How can a small protein cover exposed hydrophobic side chains while also accommodating the acidic groups and polar backbone that lie among them? That is the problem posed by this site on CLI_3563, a probable phosphatase from Clostridium botulinum.

Target sequence: MRYLVDTHTHTIVSGHAYTTFLENVQEASNIGLKVLGTTDHGPSMPGGPNLFYFNNFKVMPRKLKGVTLLHGCEANIIDFKGMLDIPDFTQKKLDVIIASLHDVCIRPGSMEENTEALINVMENPYVDILGHIGNPSFPINEEVVVKKAKEKNVLIEINNGSFVSRKGSEETCKKVANLCKKHKVNIIVGSDSHVCFQIGRFPKADNMLKEIGMPEELIINNEENKILEYLKNKGKLKDLNLD

The starting design is a helical minibinder of 74 residues: MRFARNSPGTYVAQVIHLIIDEGGTAADVRFLARLFDRYADDPDVRELRERFASFIEHGEFDPESRAVVDEFLR

This is the structural model for those sequences.
């Protein structure tokens, strides 16, 4: 298996996903995944978890069934100034934060407004990953966003779920990926899994990345330590020693 | 008066509760102020805003403030 990491996974806690944390870890273990990120939707998502869910990860293990666990959030961007739907003290405690635009959490704006939201959210030092950009429901200036991600060392997600669930995303995701290649911006491939058997499986994203010749050095998922070192260099994962 | 489980009032009360329990920064106070504005039409949020006006202005909590939040979260 070329991909050893999946940082974009949901549990039953997100409200429209169908497997528990323990079932997700078991599937990750079964397929030989080395790092699993649990990143349920933030509290502004209808049917999603309350804030207390994100503030009790201290009870969770760092490793289970041979899988290193990242306890995080797919935080919702809720205004064009880049405000997330979790407070600063919660963000400080999370291992990984994906920042995403969802139309049930923020009304889609103009291209300029959506671009501004993403530019502003990347000024937040706790944000690690921009989730599923290239969604036609939120038109953006892709090159401006990709260049800002390079400047702020934010990872651009190539979201496998977008090819299935976000109509029109195939061409826009390819455009984003080509810009990441052009500007040498690190990407991370996410399943956006809503049931455990999707975890660690990226067939549509992988095919697109092969088609465009994405350099392997830009793909964070292909080695266990790339994501772990990235997060530690940002001051996260203080309880984890890398060998 | 109790909030609905996933209402704006419950969400705002949870933010206040965690700021009190975990300690808040100036960023957390600004976050709370933005939530008060975002949900200004919700009557439970208006009540919480009125009760916590001093916190917004001065960044200070007292034990009575904790009891108010606990009542809203029951």
């Amino acid at each position: 298996m070329r991909y050893l990491v999946d940082t974009h996974t949901h549990t039953i806690v997100s409200g429209h996903a169908y497997t528990t944390f323990l079932e997700n870890v078991q599937e990750a273990s079964n397929i030989g995944l080395k790092v699993l990120g649990t990143t349920d939707h933030g509290p502004s998502m209808p049917g999603g978890p309350n804030l207390f869910y994100f503030n009790n990860f201290k009870v969770m293990p760092r490793k289970l069934k041979g899988v290193t666990l990242l306890h995080g959030c797919e935080a919702n961007i809720i205004d064009f100034k880049g405000m997330l739907d979790i407070p600063d003290f919660t963000q400080k405690k999370l291992d990984v934060i994906i920042a995403s635009l969802h139309d049930v959490c923020i009304r889609p704006g103009s291209m300029e407004e959506n671009t501004e939201a993403l530019i502003n959210v990347m000024e937040n030092p706790y944000v690690d990953i921009l989730g599923h950009i290239g969604n036609p429901s939120f038109p953006i200036n892709e090159e401006v966003v990709v260049k800002k991600a390079k400047e702020k060392n934010v990872l651009i997600e190539i979201n496998n779920g977008s090819f299935v669930s976000r109509k029109g995303s195939e061409e826009t995701c390819k455009k984003v990926a080509n810009l990441c290649k052009k500007h040498k911006v690190n990407i991370i491939v996410g399943s956006d899994s809503h049931v455990c058997f999707q975890i660690g499986r990226f067939p549509k994203a992988d095919n697109m990345l092969k088609e465009i010749g994405m350099p392997e050095e830009l793909i964070i998922n292909n080695e266990e330590n790339k994501i772990l070192e990235y997060l530690k260099n940002k001051g996260k994962l203080k309880d984890l020693n890398l060998d | 008066m109790r909030f609905a489980r996933n209402s704006p009032g419950t969400y705002v009360a949870q933010v206040i509760h965690l700021i009190i329990d975990e300690g808040g920064t100036a960023a957390d106070v600004r976050f709370l102020a933005r939530l008060f504005d975002r949900y200004a039409d919700d009557p439970d949020v208006r009540e919480l805003r009125e009760r916590f006006a001093s916190f917004i202005e001065h960044g200070e909590f007292d034990p009575e403030s904790r009891a108010v939040v606990d009542e809203f979260l029951r």

The binder's first helix lies across target L51, F52 and F89, and its second follows the target stretch from M83 to D88. All structures and effects on binding described here are computed, not measured. Each mutant is built on the current lead, the best design so far, and compared with it. Residues belong to the binder unless marked as the target's.

## Mutant 1: F31→L

After F31→L, how well does this binder bind?

Result: Much better than before, according to the prediction. On helix 2, leucine touches the same target residues as phenylalanine: M83, D85, I86 and P87. Elsewhere, T25 gains a hydrogen bond to target D88 and Y11 reaches target S44, while some helix 1 packing is lost. The smaller side chain may let the binder settle more comfortably. This becomes the current lead.

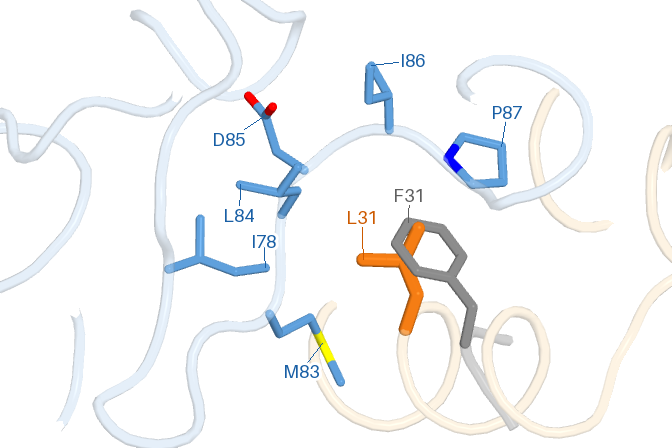
F31→L beside target I78 and M83 to P87, with the old side chain gray, the new one orange and target residues blue. Each close-up shows one of several predicted models, with close polar atoms joined by dashes; a bond that most other predictions lack is treated as absent in the text.

## Mutant 2: M1→R, Y11→E, L31→E

Do M1→R, Y11→E and L31→E reduce the binder's affinity for the target?

Result: Yes, predicted affinity falls sharply, and the binder can no longer be placed reliably. M1 has no lasting contact to lose, but Y11 and L31 both meet the target around its D85. Burying negative charges there is plausibly costly, though the mutations cannot be judged separately. The lead stands.

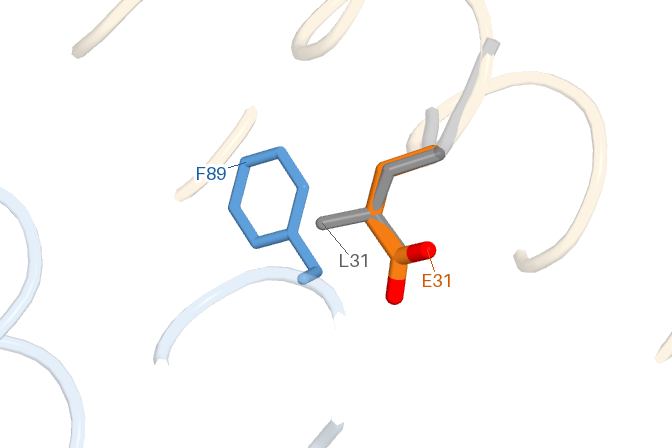
L31→E with target F89, the old binder overlaid on the new pose.

## Mutant 3: Y11→N

Which better describes Y11→N: a stronger binder than the current lead, or a weaker one?

Result: A far weaker one, as modelled. On helix 1, tyrosine rests against target P43 and S44 and hydrogen-bonds to the backbone of target D85. Asparagine only grazes target P43, and seems too short for either job. Y11 stays.

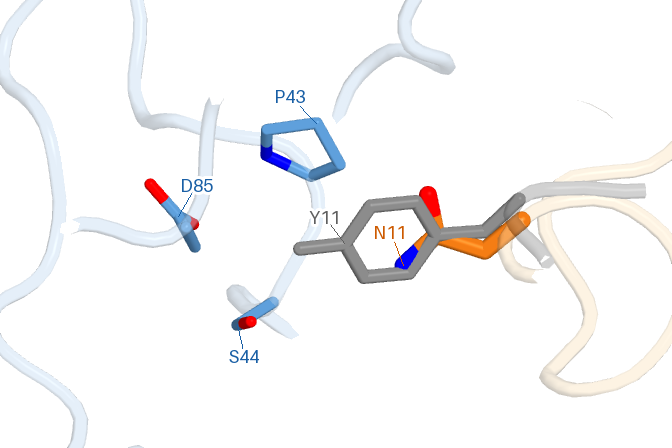
Y11→N with target P43, S44 and D85.

## Mutant 4: M1→R, Y11→H, L18→W

How well does the binder bind after M1→R, Y11→H and L18→W?

Result: It is predicted to bind much less well. Histidine keeps the backbone bond to target D85 and touches target P43, but trades target S44 for L51. Further along helix 1, tryptophan keeps target F89 and loses target L51. Position 1 remains unengaged. Either helix mutation could spoil the fit, and none of the three is kept.

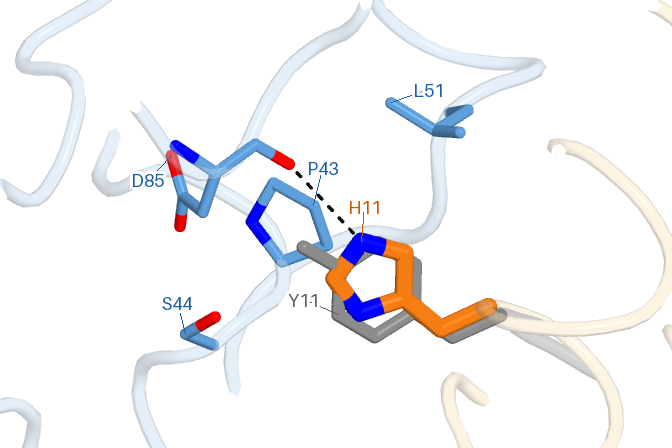
Y11→H with target P43, S44, L51 and D85.

## Mutant 5: H17→F, D21→H, S65→A

Do H17→F, D21→H and S65→A lower affinity?

Result: No, computed affinity rises slightly. On helix 1, F17 leans on target F52, where histidine had no persistent contact. Positions 21 and 65 engage the target neither before nor after. Aromatic packing is an appealing explanation, but it is not tested alone. All three enter the lead.

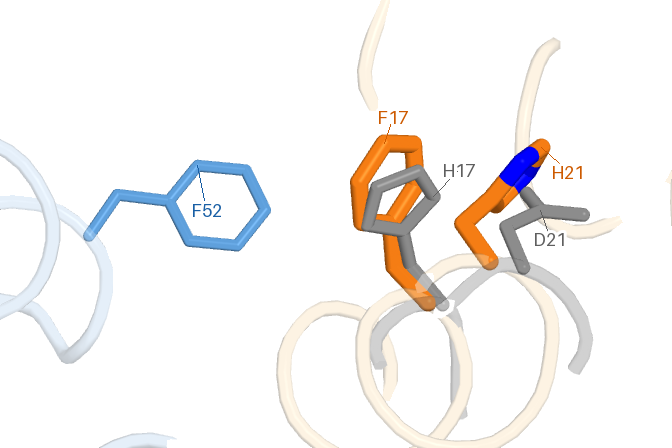
H17→F and D21→H with target F52.

## Mutant 6: F3→Y

Is the F3→Y mutant stronger than the current lead, or weaker?

Result: Neither; it is expected to bind about equally. This loop position holds no stable contact with either ring, so the added hydroxyl has no evident partner on the target. F3 stays.

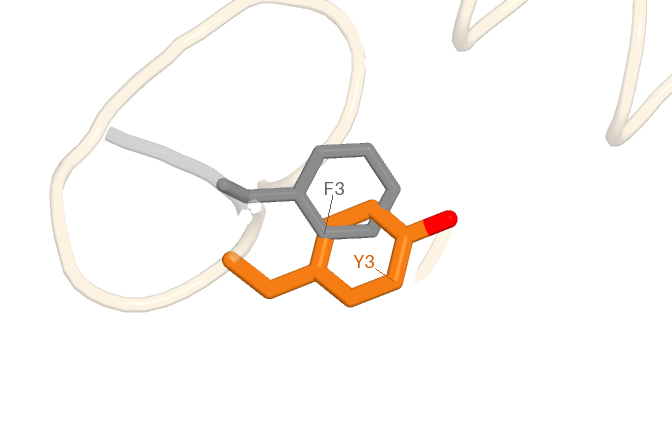
F3→Y, with no target residue near enough to draw.

## Mutant 7: Y11→L

After Y11→L, how well does this binder bind?

Result: Less well than before, by prediction. Leucine still covers target P43 and S44, but its side chain cannot hydrogen-bond to the backbone of target D85. This suggests that hydrophobic packing supplies only part of tyrosine's value. The lead is unchanged.

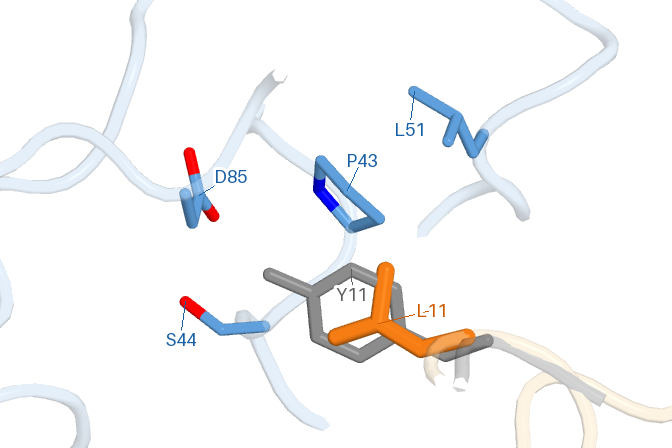
Y11→L with target P43, S44, L51 and D85.

## Mutant 8: N6→Q, Q14→V, R30→Q

Do N6→Q, Q14→V and R30→Q reduce affinity?

Result: Yes, modelled affinity decreases. Loop residue N6 hydrogen-bonds to the target backbone at P43, G48 and P49; of these bonds, glutamine keeps only the last. On helix 1, V14 still touches target L51 and F52 but loses the bond to the former's backbone. Position 30 merely brushes target M83 either way. Lost hydrogen bonds are a likely cause, with the blame unassigned, and the set is dropped.

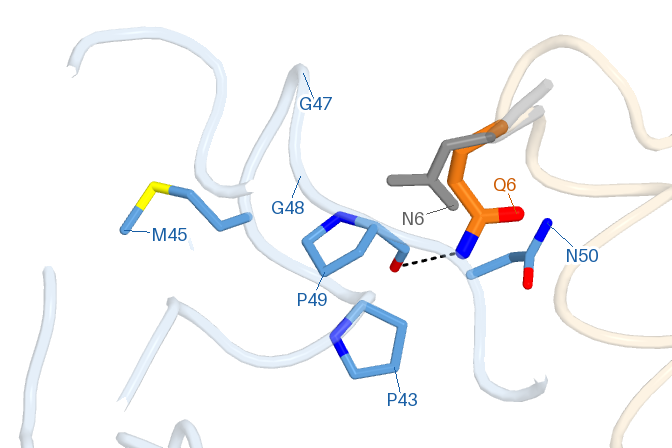
N6→Q with target P43, M45 and G47 to N50.

## Mutant 9: F72→L

Does F72→L give a stronger binder than the current lead, or a weaker one?

Result: A slightly stronger one, as computed. Position 72, on helix 4, has no sustained target contact in either form. Q14 gains a hydrogen bond to target N50 while N6 loses one to target G48, so the contacts do not clearly explain the gain. L72 is carried forward.

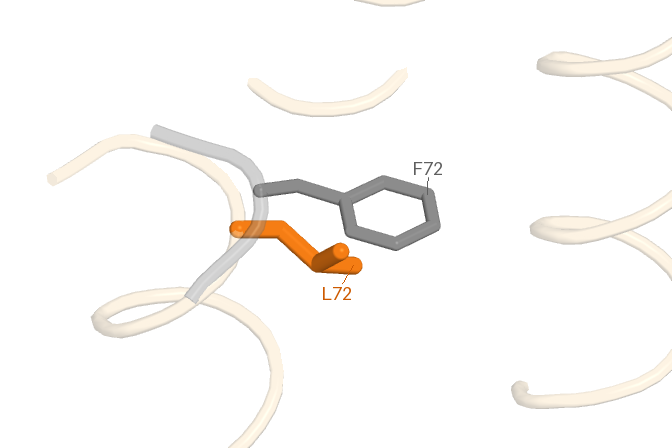
F72→L, with no target residue in drawing range.

## Mutant 10: T25→D

How well does the binder bind after T25→D?

Result: It is expected to bind less well. In the loop between helices 1 and 2, threonine hydrogen-bonds to target D88. Aspartate loses that bond and sets one negative charge beside another, which probably adds repulsion. T25 stays.

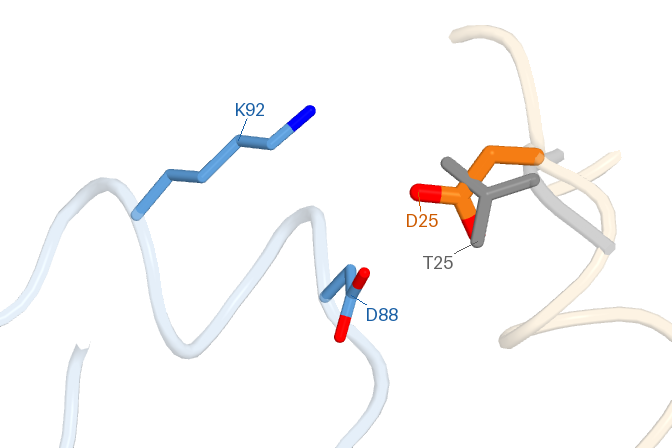
T25→D with target D88 and K92.

## Mutant 11: Q14→K

Does Q14→K reduce affinity for the target?

Result: Yes, predicted affinity drops. Lysine still bonds to target N50 and lies against target L51 and F52, but the hydrogen bond to the backbone of target L51 disappears, as it did with valine. Glutamine's amide can both donate and accept hydrogen bonds, whereas lysine only donates, which may be the difference. Q14 stays.

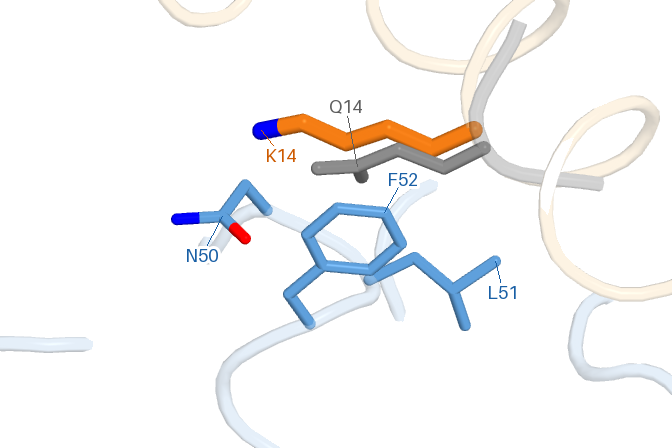
Q14→K with target N50, L51 and F52.

## Mutant 12: R34→M

Which describes R34→M: stronger than the current lead, or weaker?

Result: Neither; modelled binding is about the same. On helix 2, methionine keeps arginine's contact with target M83 and adds target I78 and D79. Meanwhile, R5 and Q14 lose hydrogen bonds to target N50, perhaps offsetting the extra packing. The mutation is not kept.

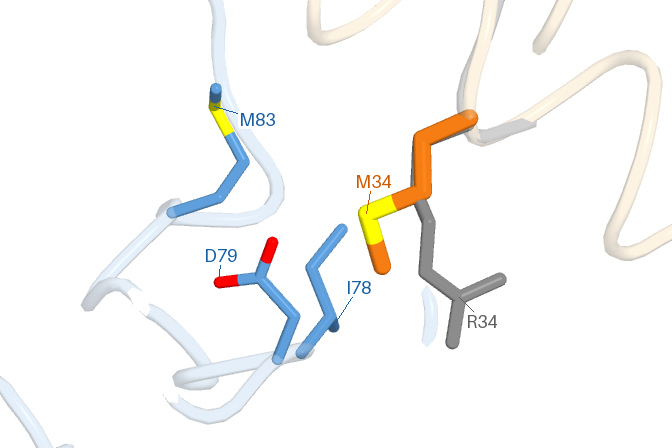
R34→M with target I78, D79 and M83.

## Mutant 13: N6→G

After N6→G, how well does this binder bind?

Result: About as well as before, in the prediction. In the current lead, N6 only skims target G48, P49 and N50, and glycine retains a faint touch on the last. There is apparently little to lose by removing this side chain. The lead keeps N6.

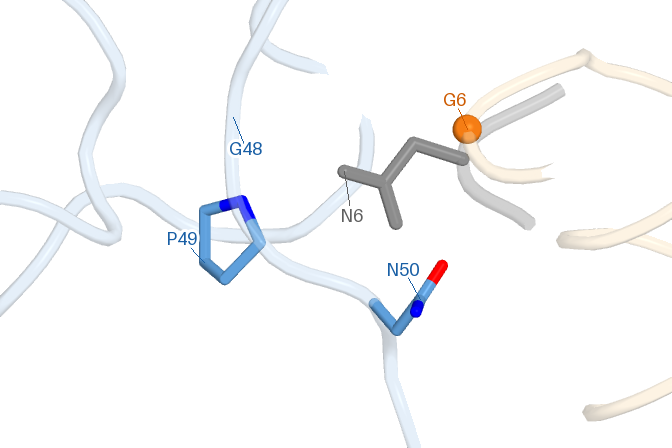
N6→G with target G48, P49 and N50.

## Mutant 14: R5→Y, Y11→W, R30→W

Do R5→Y, Y11→W and R30→W lower affinity?

Result: Yes, computed affinity falls steeply. Loop position 5 still bonds to target N50, and position 30 still hardly reaches target M83. W11 preserves tyrosine's contacts and adds packing against target D85, while L31 loses its own contact there. The larger ring may crowd the interface, but the contacts do not account well for so large a loss. All three are discarded.

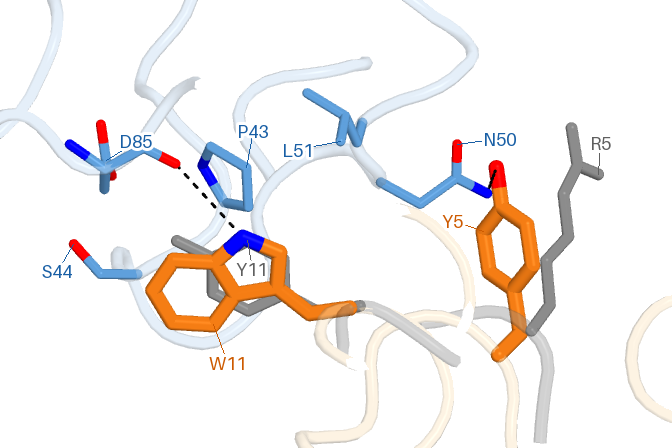
Y11→W and R5→Y with target P43, S44, N50, L51 and D85.

## Mutant 15: R5→S, L31→T, R38→L

With R5→S, L31→T and R38→L, is the binder stronger or weaker?

Result: Far weaker, by prediction. T31 keeps only target P87, giving up target M83, D85 and I86. Also on helix 2, L38 touches target I78 in place of arginine's bond to the backbone of target C105. S5 lets go of target N50, and the whole binder shifts. Threonine may be too small and polar for its patch, though any of these losses could matter. The lead stands.

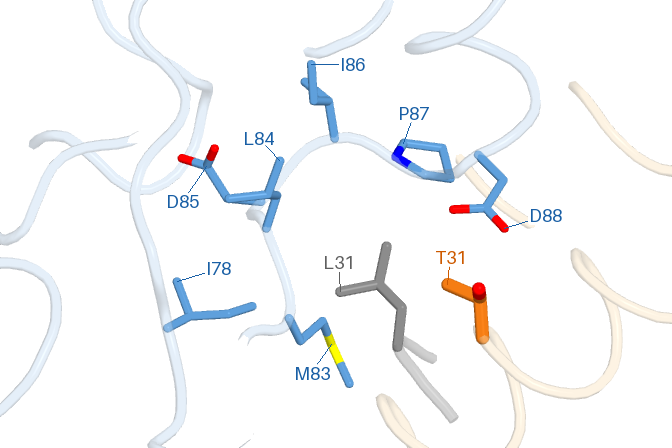
L31→T with target I78 and M83 to D88.

## Mutant 16: R5→Y

After R5→Y alone, how well does the binder bind?

Result: It is expected to bind about as well as before. The hydrogen bond to target N50 comes from the binder's backbone and survives, while the ring's added packing brings no clear benefit. This points to Y11→W, R30→W or the combination as the trouble in mutant 14. R5 stays.

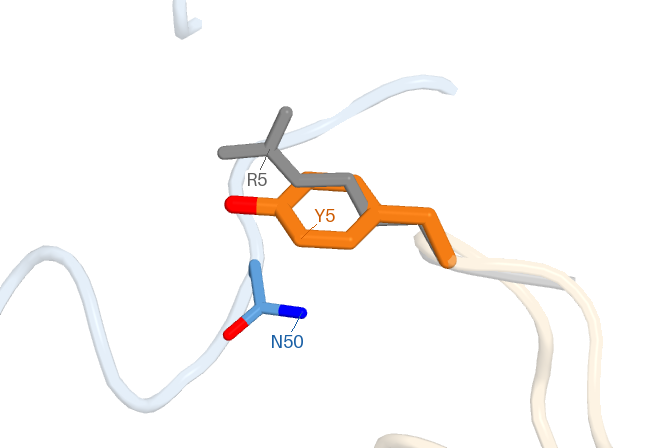
R5→Y with target N50.

## Mutant 17: T25→Y

Does T25→Y reduce affinity?

Result: Yes, modelled affinity decreases. Tyrosine leaves target D88 to lie against target F89 and K92, hydrogen-bonding to the latter, while L18, L31 and R38 each lose some packing. Both replacements for T25 forfeit its bond to target D88, suggesting that this bond matters. The mutation is dropped.

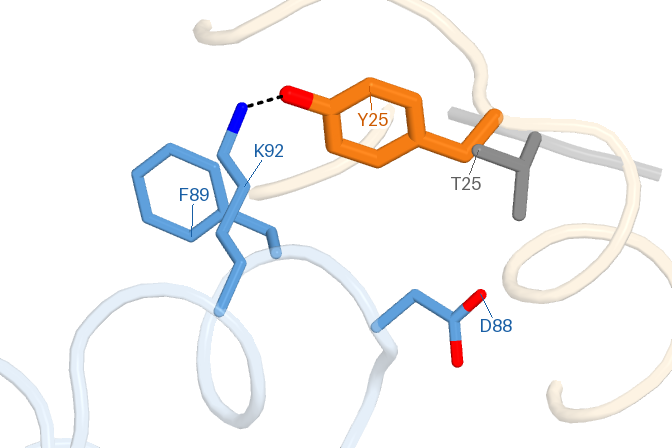
T25→Y with target D88, F89 and K92.

## What this target wants

The best design is mutant 9, which carries F31→L, H17→F, D21→H, S65→A and F72→L. It is predicted to bind far better than the starting design, with a confidently modelled interface.

Final sequence: MRFARNSPGTYVAQVIFLIIHEGGTAADVRLLARLFDRYADDPDVRELRERFASFIEHGEFDPEARAVVDELLR

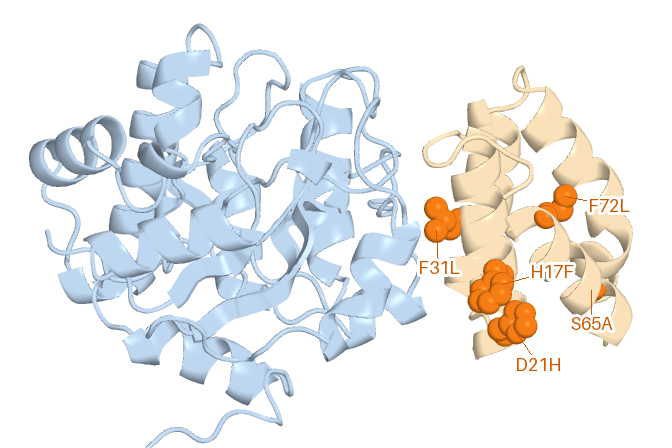
The whole final complex, with the target pale blue, the binder pale orange and side chains that differ from the start as orange spheres.

The predictions favor a medium-sized hydrophobic side chain at position 31, against target M83, D85, I86 and P87, where leucine brings the largest gain. They also favor residues that combine packing with a well-placed hydrogen bond: tyrosine at 11 for the backbone of target D85, glutamine at 14 for the backbone of target L51, and threonine at 25 for target D88. Hydrophobic F17 and L18 together cover target L51, F52 and F89, and R38 reaches the backbone of target C105, although these positions are only ever changed alongside others.

The predictions argue against adding negative charge beside target D88, and probably near target D85, and against giving up those hydrogen bonds. Bulkier rings at 11 or 18 and polar residues at 31 are suspect, on the evidence of combined mutations. Positions 3, 5, 6 and 34 tolerate the single changes tried, and extra packing at 5 or 34 brings no predicted gain.